A phenylalanine lay amid alanine, valine and leucine side chains on the target, a tellurite resistance TerB family protein from a Rhodospirillaceae bacterium. Charged residues bordered this nonpolar patch, and a 66-residue minibinder approached the site with a loop and its third helix. All structures and binding effects described here were computational estimates that experiments would have to confirm.

Target sequence: MTSEPLPAILHDKLHEEVEQFADRDFLKAVLGVSVLCALADDEISIEERFQIDDVLAQDPVLSTFDTTRATRIFDDFAEAVQIDPERARDVLMAKVKRIGESNAKQARTAMRAAWLIIAVDGTITMREDATFCYLCSLAGLEADIVRLGVETAW

Starting binder sequence: SEEAFKLLFDYILGTEEGNFVDVDDLPDEEKSYLENEEGLSEEEIYQIIKAAGREAHIYYKEYINQ

Structure prediction before any mutation:
Amino acid sequence: MTSEPLPAILHDKLHEEVEQFADRDFLKAVLGVSVLCALADDEISIEERFQIDDVLAQDPVLSTFDTTRATRIFDDFAEAVQIDPERARDVLMAKVKRIGESNAKQARTAMRAAWLIIAVDGTITMREDATFCYLCSLAGLEADIVRLGVETAW
Amino acid sequence: SEEAFKLLFDYILGTEEGNFVDVDDLPDEEKSYLENEEGLSEEEIYQIIKAAGREAHIYYKEYINQ
Repeated sequence: MTSEPLPAILHDKLHEEVEQFADRDFLKAVLGVSVLCALADDEISIEERFQIDDVLAQDPVLSTFDTTRATRIFDDFAEAVQIDPERARDVLMAKVKRIGESNAKQARTAMRAAWLIIAVDGTITMREDATFCYLCSLAGLEADIVRLGVETAW
Repeated sequence: SEEAFKLLFDYILGTEEGNFVDVDDLPDEEKSYLENEEGLSEEEIYQIIKAAGREAHIYYKEYINQ
């Protein structure tokens, strides 16, 4: 039996889970995590924003979401964090906590989908990683276990 | 569409002020009303919700949460 590459297997499984668990709250949790991580360094570059838009439209897993709606939610969340960062971050963190309290499997799937978005440029800053780990704990999850669902072993 | 703005502003003030963050959180009943009785498109509804949410946030900060 040949072992398949981890990213292909993980993407296929994540696709199935996203189709099973996707609803309005799931999408908002995914995009809330993505915004909080992307703005961990206080701004999203034009290049990073383009890459995020592209991955939402073209990745087989993430294109399960309506791309226009996902892009609008991301923009609205990101803009709110820049207008009133303290309040907006509290609101987004509450969404992450709520999905973790309601359905642990759904929350794990949401964090994995968010990691896919955050890692789109191939580089994760120390602040993005720390923020992601904190949000995993807020959802009642271990970041190492979440990342096993989306990372390749080298 | 001044009536739609006022209805949404009042609705948002009746919920948590966090609706300036989560613009797409309007219940289906309110969306259906705006589409059917006011003749608004989805895009028009989105733009009105966004404007009303930002105004409600300002009102909340000035008169409720400070």

Every replacement was made in the binder, and each variant was built from and compared with the incumbent, the best design up to that point.

## Variant 1: Val21 and Tyr46

Val21Trp enlarged a loop residue that rested against target Phe77, Ala80, Ala88, Val91 and Leu92. Tyr46Gln removed a helix 3 ring that lay along target Arg72 and Asp76, hydrogen bonding to the latter. The variant scored far below the starting design and could not be placed reliably. Tryptophan may have been too bulky, or glutamine a poor substitute for the ring.

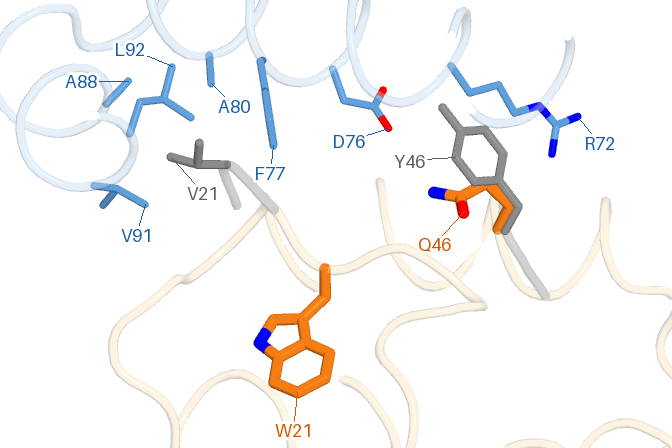
Val21Trp and Tyr46Gln are laid onto the earlier pose near target Phe77 and Asp76, with old side chains gray, new ones orange and target residues blue. Dashes in these pictures mark polar contacts in a single prediction; the discussion ignores those that don't recur across predictions.

## Variant 2: Tyr46 and Lys50

Tyr46Phe deleted the hydroxyl at the contact with target Asp76, while Lys50Ala removed a helix 3 charge paired with target Asp76 and Glu79. Predicted affinity decreased sharply, and the binding arrangement became uncertain. Both replacements plausibly deprived these carboxylates of polar partners.

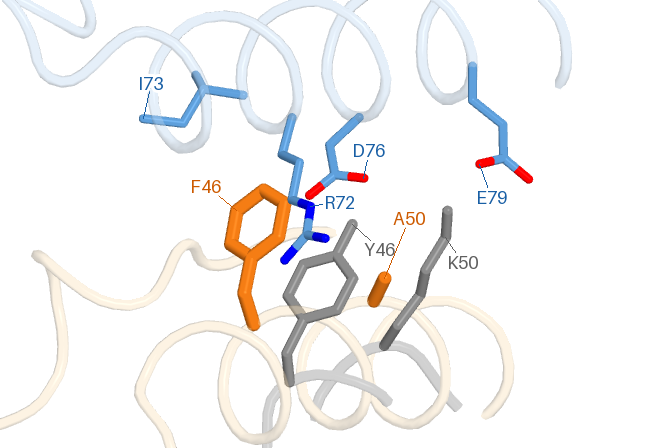
Tyr46Phe and Lys50Ala are shown with target Arg72, Ile73, Asp76 and Glu79.

## Variant 3: Asp22, Asp24 and Arg54

In the loop, Asp22Leu removed salt bridges to target Lys28 and Lys95, and Asp24Glu lengthened a residue that only grazed the target. Arg54His altered a helix 3 contact with target Glu79 and Ile83. The combination was expected to hurt binding, and no dependable pose emerged. Lost charge pairing was a possible cause.

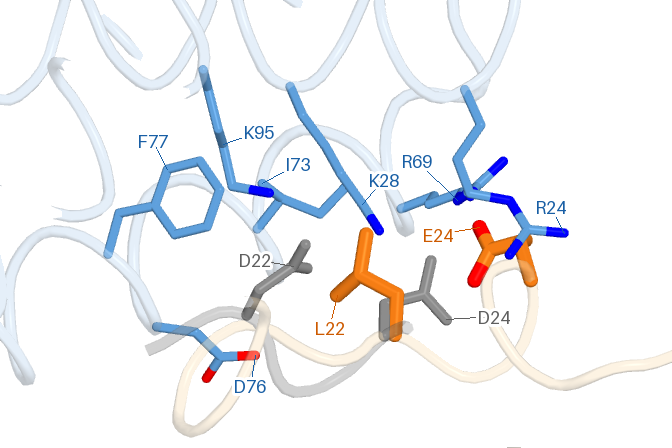
Asp22Leu and Asp24Glu are laid onto the earlier pose near target Arg24, Lys28 and Lys95.

## Variant 4: Gly18, Phe20 and Glu62

Gly18Leu added a side chain where the loop brushed target Val91. Phe20Leu replaced a ring lying against target Ala80 and Asp84, and Glu62Lys reversed a helix 3 charge with no lasting target contact. Computed binding went up, making this the incumbent.

The pose shifted. Leu20 settled against target Phe77, Ala80, Ala88, Val91 and Leu92, while binder Val21 withdrew from Phe77, Ala80 and Ala88. Leu18 leaned on target Arg87, and binder Glu17 reached target Val91 and Lys95. Leucine may have filled the nonpolar patch better than valine, although no replacement was tested alone.

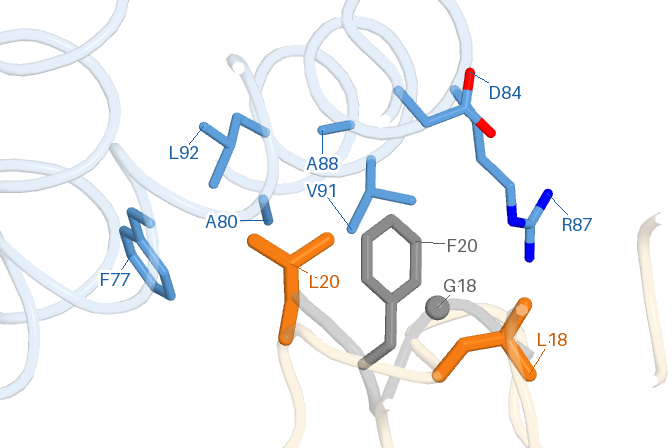
Phe20Leu and Gly18Leu are shown with target Phe77, Ala80, Arg87 and Leu92.

## Variant 5: Asn19 and His57

Asn19Leu changed a loop residue that skimmed target Ala80 and Ile83. His57Asn changed a helix 3 residue that touched and hydrogen bonded to target Asp84. The pair was predicted to improve binding greatly and was carried forward in the new incumbent.

Leu19 nestled against Ala80 and Ile83, and Asn57 preserved the hydrogen bond. Binder Asp24 also gained a salt bridge to target Lys28, and binder Lys61 lay against Asp84. Covering more nonpolar surface while retaining a polar partner for Asp84 was a likely explanation.

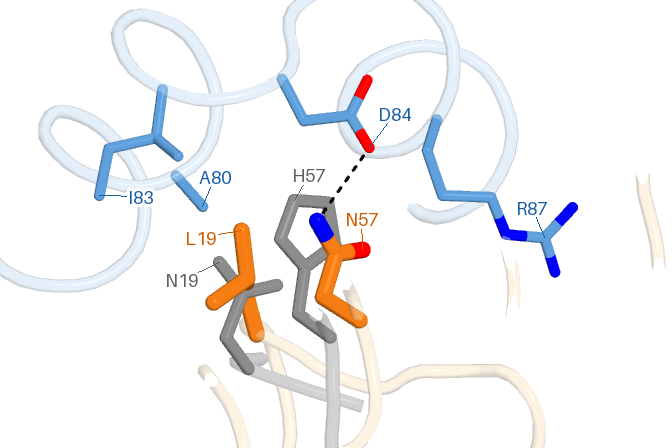
His57Asn and Asn19Leu are shown with target Ala80, Ile83, Asp84 and Arg87.

## Variant 6: Glu17, Asp25 and Lys50

Glu17Pro replaced the loop's contact with target Val91 and Lys95. Asp25Trp removed a loop charge paired with target Arg24 and Lys28, and Lys50Gly removed the partner of target Asp76 and Glu79. Computed binding went down steeply, leaving no trustworthy pose. Besides the lost salt bridges, proline may have constrained the loop and glycine loosened the helix.

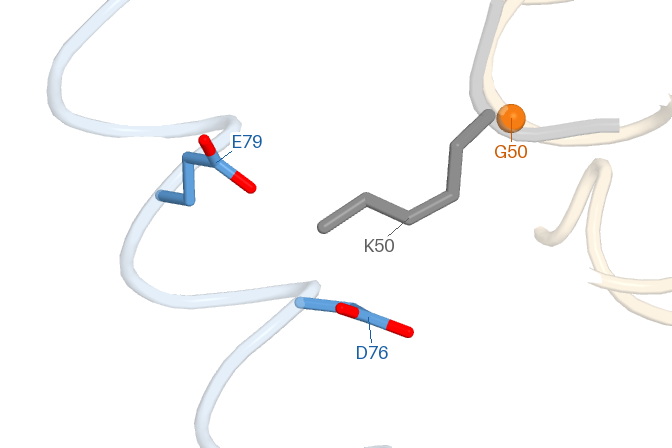
Lys50Gly is laid onto the earlier pose beside target Asp76 and Glu79.

## Variant 7: Glu16 and Leu20

Glu16Trp changed a loop residue whose backbone hydrogen bonded to target Arg87, and Leu20Val shortened the side chain in the nonpolar patch. The variant scored well below the incumbent, by a large margin.

Trp16 kept the backbone bond and added contact with target Val91. Val20 still touched target Phe77 and Val91 but lost Ala80, Ala88 and Leu92, and binder Asn57 lost its bond to target Asp84. Valine probably left the patch underfilled.

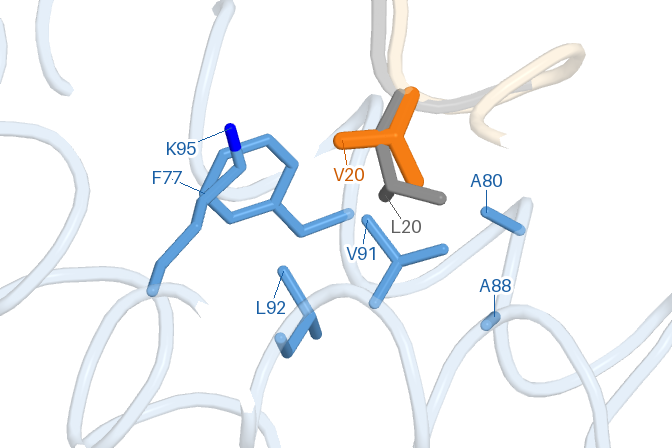
Leu20Val is shown with target Phe77, Ala80, Ala88, Val91 and Leu92.

## Variant 8: Glu30 and Glu38

Glu30Leu and Glu38Leu replaced helix 2 residues that had no persistent contact with the target. Predicted affinity was essentially unchanged, and the incumbent stayed. Neither leucine engaged the target, which probably explained the indifference, although binder Asp24 traded its salt bridge with target Lys28 for contact with Arg69.

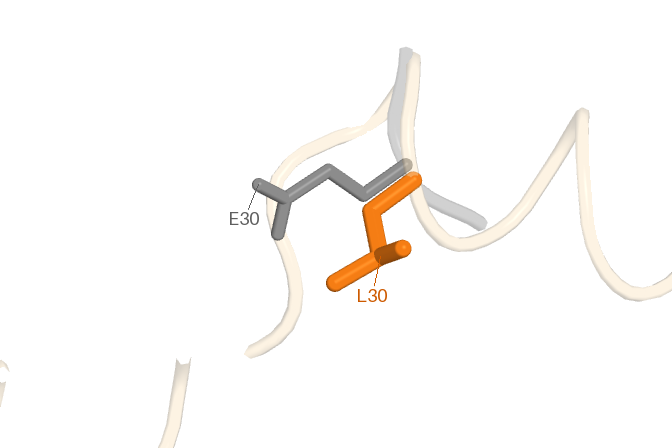
Glu30Leu is shown with no target residue near enough to draw.

## Variant 9: Leu19, Asp24 and Glu43

Leu19Phe enlarged the residue against target Ala80 and Ile83. Asp24Gln neutralized a residue that touched target Arg24 and paired with Lys28 and Arg69, while Glu43Asp shortened the helix 3 partner of target Arg72. Together they were predicted to impair binding severely, and the model could not settle on a pose. Crowding at position 19 or lost charge at position 24 could have contributed.

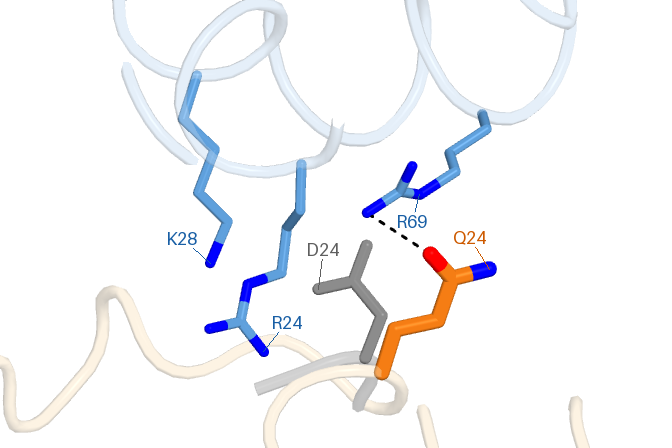
Asp24Gln is shown with target Arg24, Lys28 and Arg69.

## Variant 10: Leu18, Leu19 and Tyr46

Leu18Gln and Leu19Lys put polar side chains where leucines had met target Arg87, Ala80 and Ile83. Tyr46Phe removed the hydroxyl facing target Asp76. This set was expected to hurt binding badly, and its placement was unreliable. A charge against Ala80 and Ile83 may have been costly, as may the missing hydroxyl.

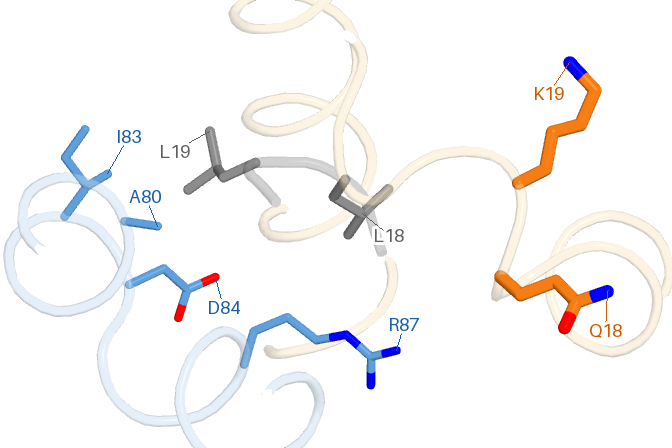
Leu19Lys and Leu18Gln are laid onto the earlier pose near target Ala80, Ile83 and Arg87.

## Variant 11: Glu16, Leu20 and Asp25

Glu16Pro altered the backbone contact with target Arg87, Leu20Ile moved a branch point within the nonpolar patch, and Asp25Asn neutralized the partner of target Arg24 and Lys28. Predicted affinity decreased greatly.

Pro16 retained the backbone bond, but Ile20 merely grazed target Ala80, and Asn25 scarcely reached Lys28. Binder Glu17, Leu18 and Leu19 lost contacts too. Like valine, isoleucine branches next to the backbone, suggesting that the patch required leucine's shape as well as its nonpolar character.

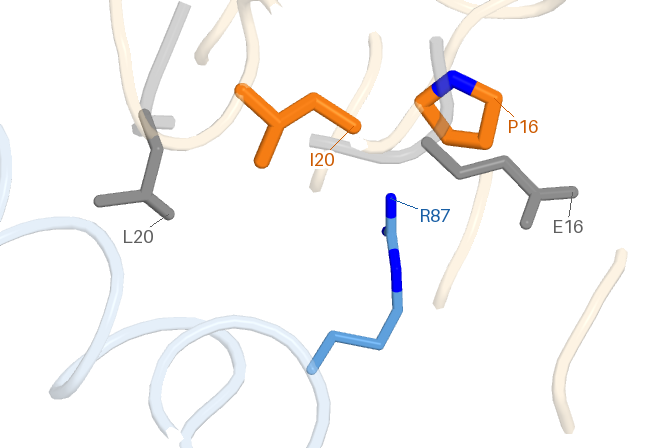
Leu20Ile and Glu16Pro are shown with target Arg87, the old binder laid onto the new pose.

## Variant 12: Leu18, Leu19 and Tyr46

Leu18Phe introduced a ring at the contact with target Arg87, and Leu19Glu a negative charge at the contact with target Ala80 and Ile83. Tyr46Phe again removed the hydrogen bond donor for target Asp76. The variant scored far below the incumbent, without a credible pose. Glutamate probably suited the nonpolar surface poorly, but the hydroxyl's absence confounded that reading.

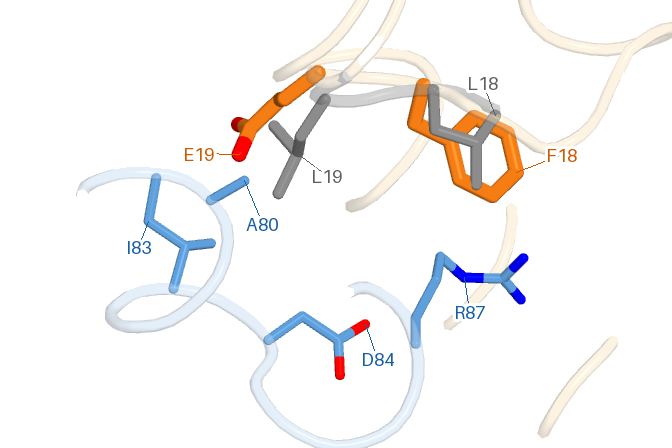
Leu19Glu and Leu18Phe are shown with target Ala80, Ile83, Asp84 and Arg87.

## Variant 13: Tyr46 and Lys61

Tyr46Lys exchanged the ring along target Arg72 and Asp76 for a flexible cation. Lys61Tyr replaced a helix 3 residue resting on target Asp84. Computed binding went down markedly, and the complex was poorly defined. Lysine could in principle pair with Asp76, but it lacked the ring's flat surface and may have been repelled by Arg72.

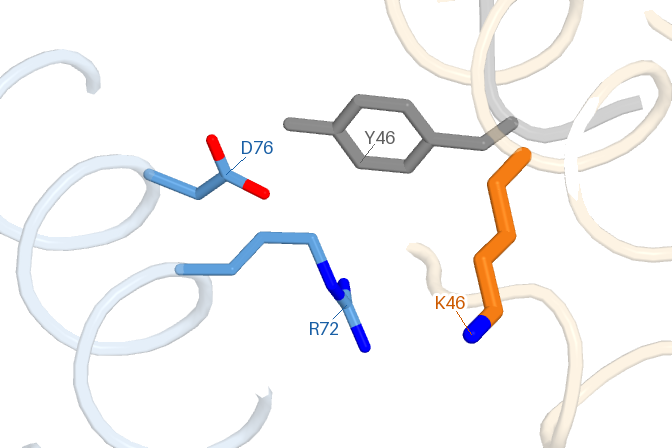
Tyr46Lys is shown with target Arg72 and Asp76.

## Variant 14: Asp22 and Asp25

Asp22Arg reversed a charge that paired with target Lys28 but also sat near the like-charged target Asp76. Asp25Gln neutralized the partner of target Arg24 and Lys28. The replacements were predicted to impair binding strongly, and no convincing pose was found. The loop had probably lost its electrostatic match to this basic region.

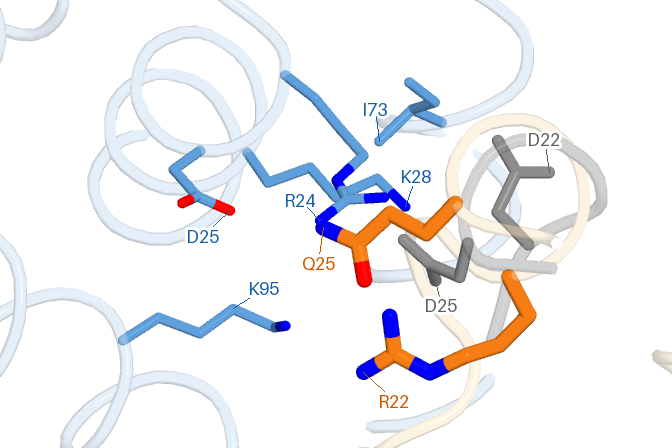
Asp22Arg and Asp25Gln are laid onto the earlier pose near target Arg24, Lys28 and Lys95.

## Variant 15: Leu18, Asp22 and Tyr46

Leu18Val shortened the contact with target Arg87, Asp22Gly removed a partner of target Lys28, and Tyr46Lys replaced the ring beside target Arg72 and Asp76. A large decrease in predicted affinity followed.

Val18 hardly reached Arg87, while Gly22 and Lys46 only brushed Asp76. Binder Leu20 lost target Ala80 and Ala88. New salt bridges from binder Glu17 and Asp24, to target Lys28 and Arg72 respectively, apparently could not compensate for the looser fit.

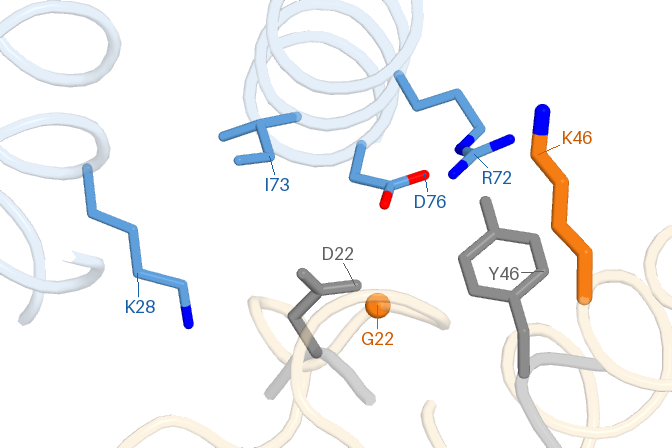
Tyr46Lys and Asp22Gly are shown with target Lys28, Arg72, Ile73 and Asp76.

## Variant 16: Tyr11, Glu30 and Glu43

Tyr11Phe in helix 1 and Glu30Leu in helix 2 changed residues without sustained target contact. Glu43Asn removed a salt bridge to target Arg72. The variant scored above the incumbent and succeeded it.

None of the new side chains held a steady contact with the target, but binder Asp22 switched from target Lys28 to Arg72. The contacts did not clearly explain the gain.

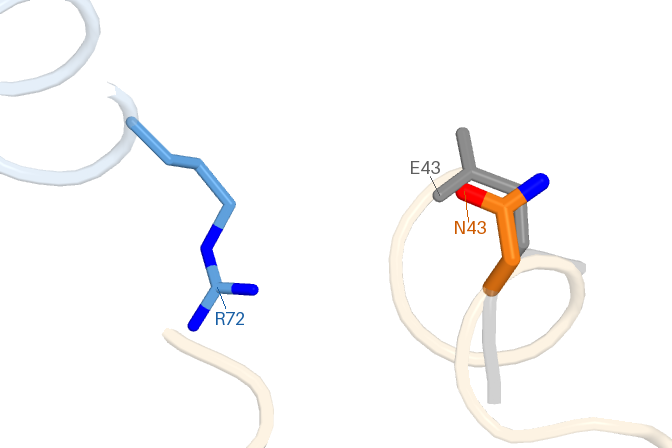
Glu43Asn is shown with target Arg72.

## The resulting design

Variant 16 was the best overall, scoring far above the start with a confidently modelled interface. It carried Tyr11Phe, Gly18Leu, Asn19Leu, Phe20Leu, Glu30Leu, Glu43Asn, His57Asn and Glu62Lys.

Final binder sequence: SEEAFKLLFDFILGTEELLLVDVDDLPDELKSYLENEEGLSENEIYQIIKAAGREANIYYKKYINQ

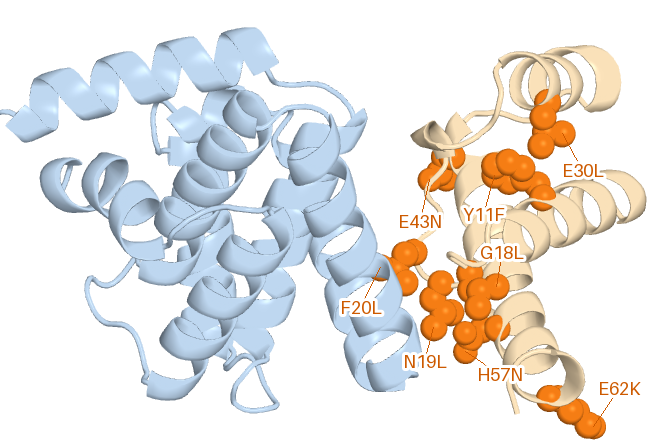
The whole final complex is shown with the target pale blue, the binder pale orange and side chains differing from the start as orange spheres.

Since replacements always came in groups, preferences at single positions remained inferences. The predictions favored a run of loop leucines: Leu20 in the patch around target Phe77, Leu19 against target Ala80 and Ile83, and Leu18 along target Arg87. Around these they favored acidic residues, with binder Glu17 facing target Lys95, Asp22 facing Arg72, and Asp24 and Asp25 facing the region of target Arg24, Lys28 and Arg69.

On helix 3, they favored Tyr46 with its ring and hydroxyl at target Arg72 and Asp76, Lys50 and Arg54 opposite the acidic Asp76 and Glu79, and Asn57 and Lys61 at target Asp84. The changes to avoid, judging by the lower-scoring variants, were valine or isoleucine at position 20, charge or aromatic bulk at 19, loss of the loop's aspartates, and replacement of Tyr46 or Lys50.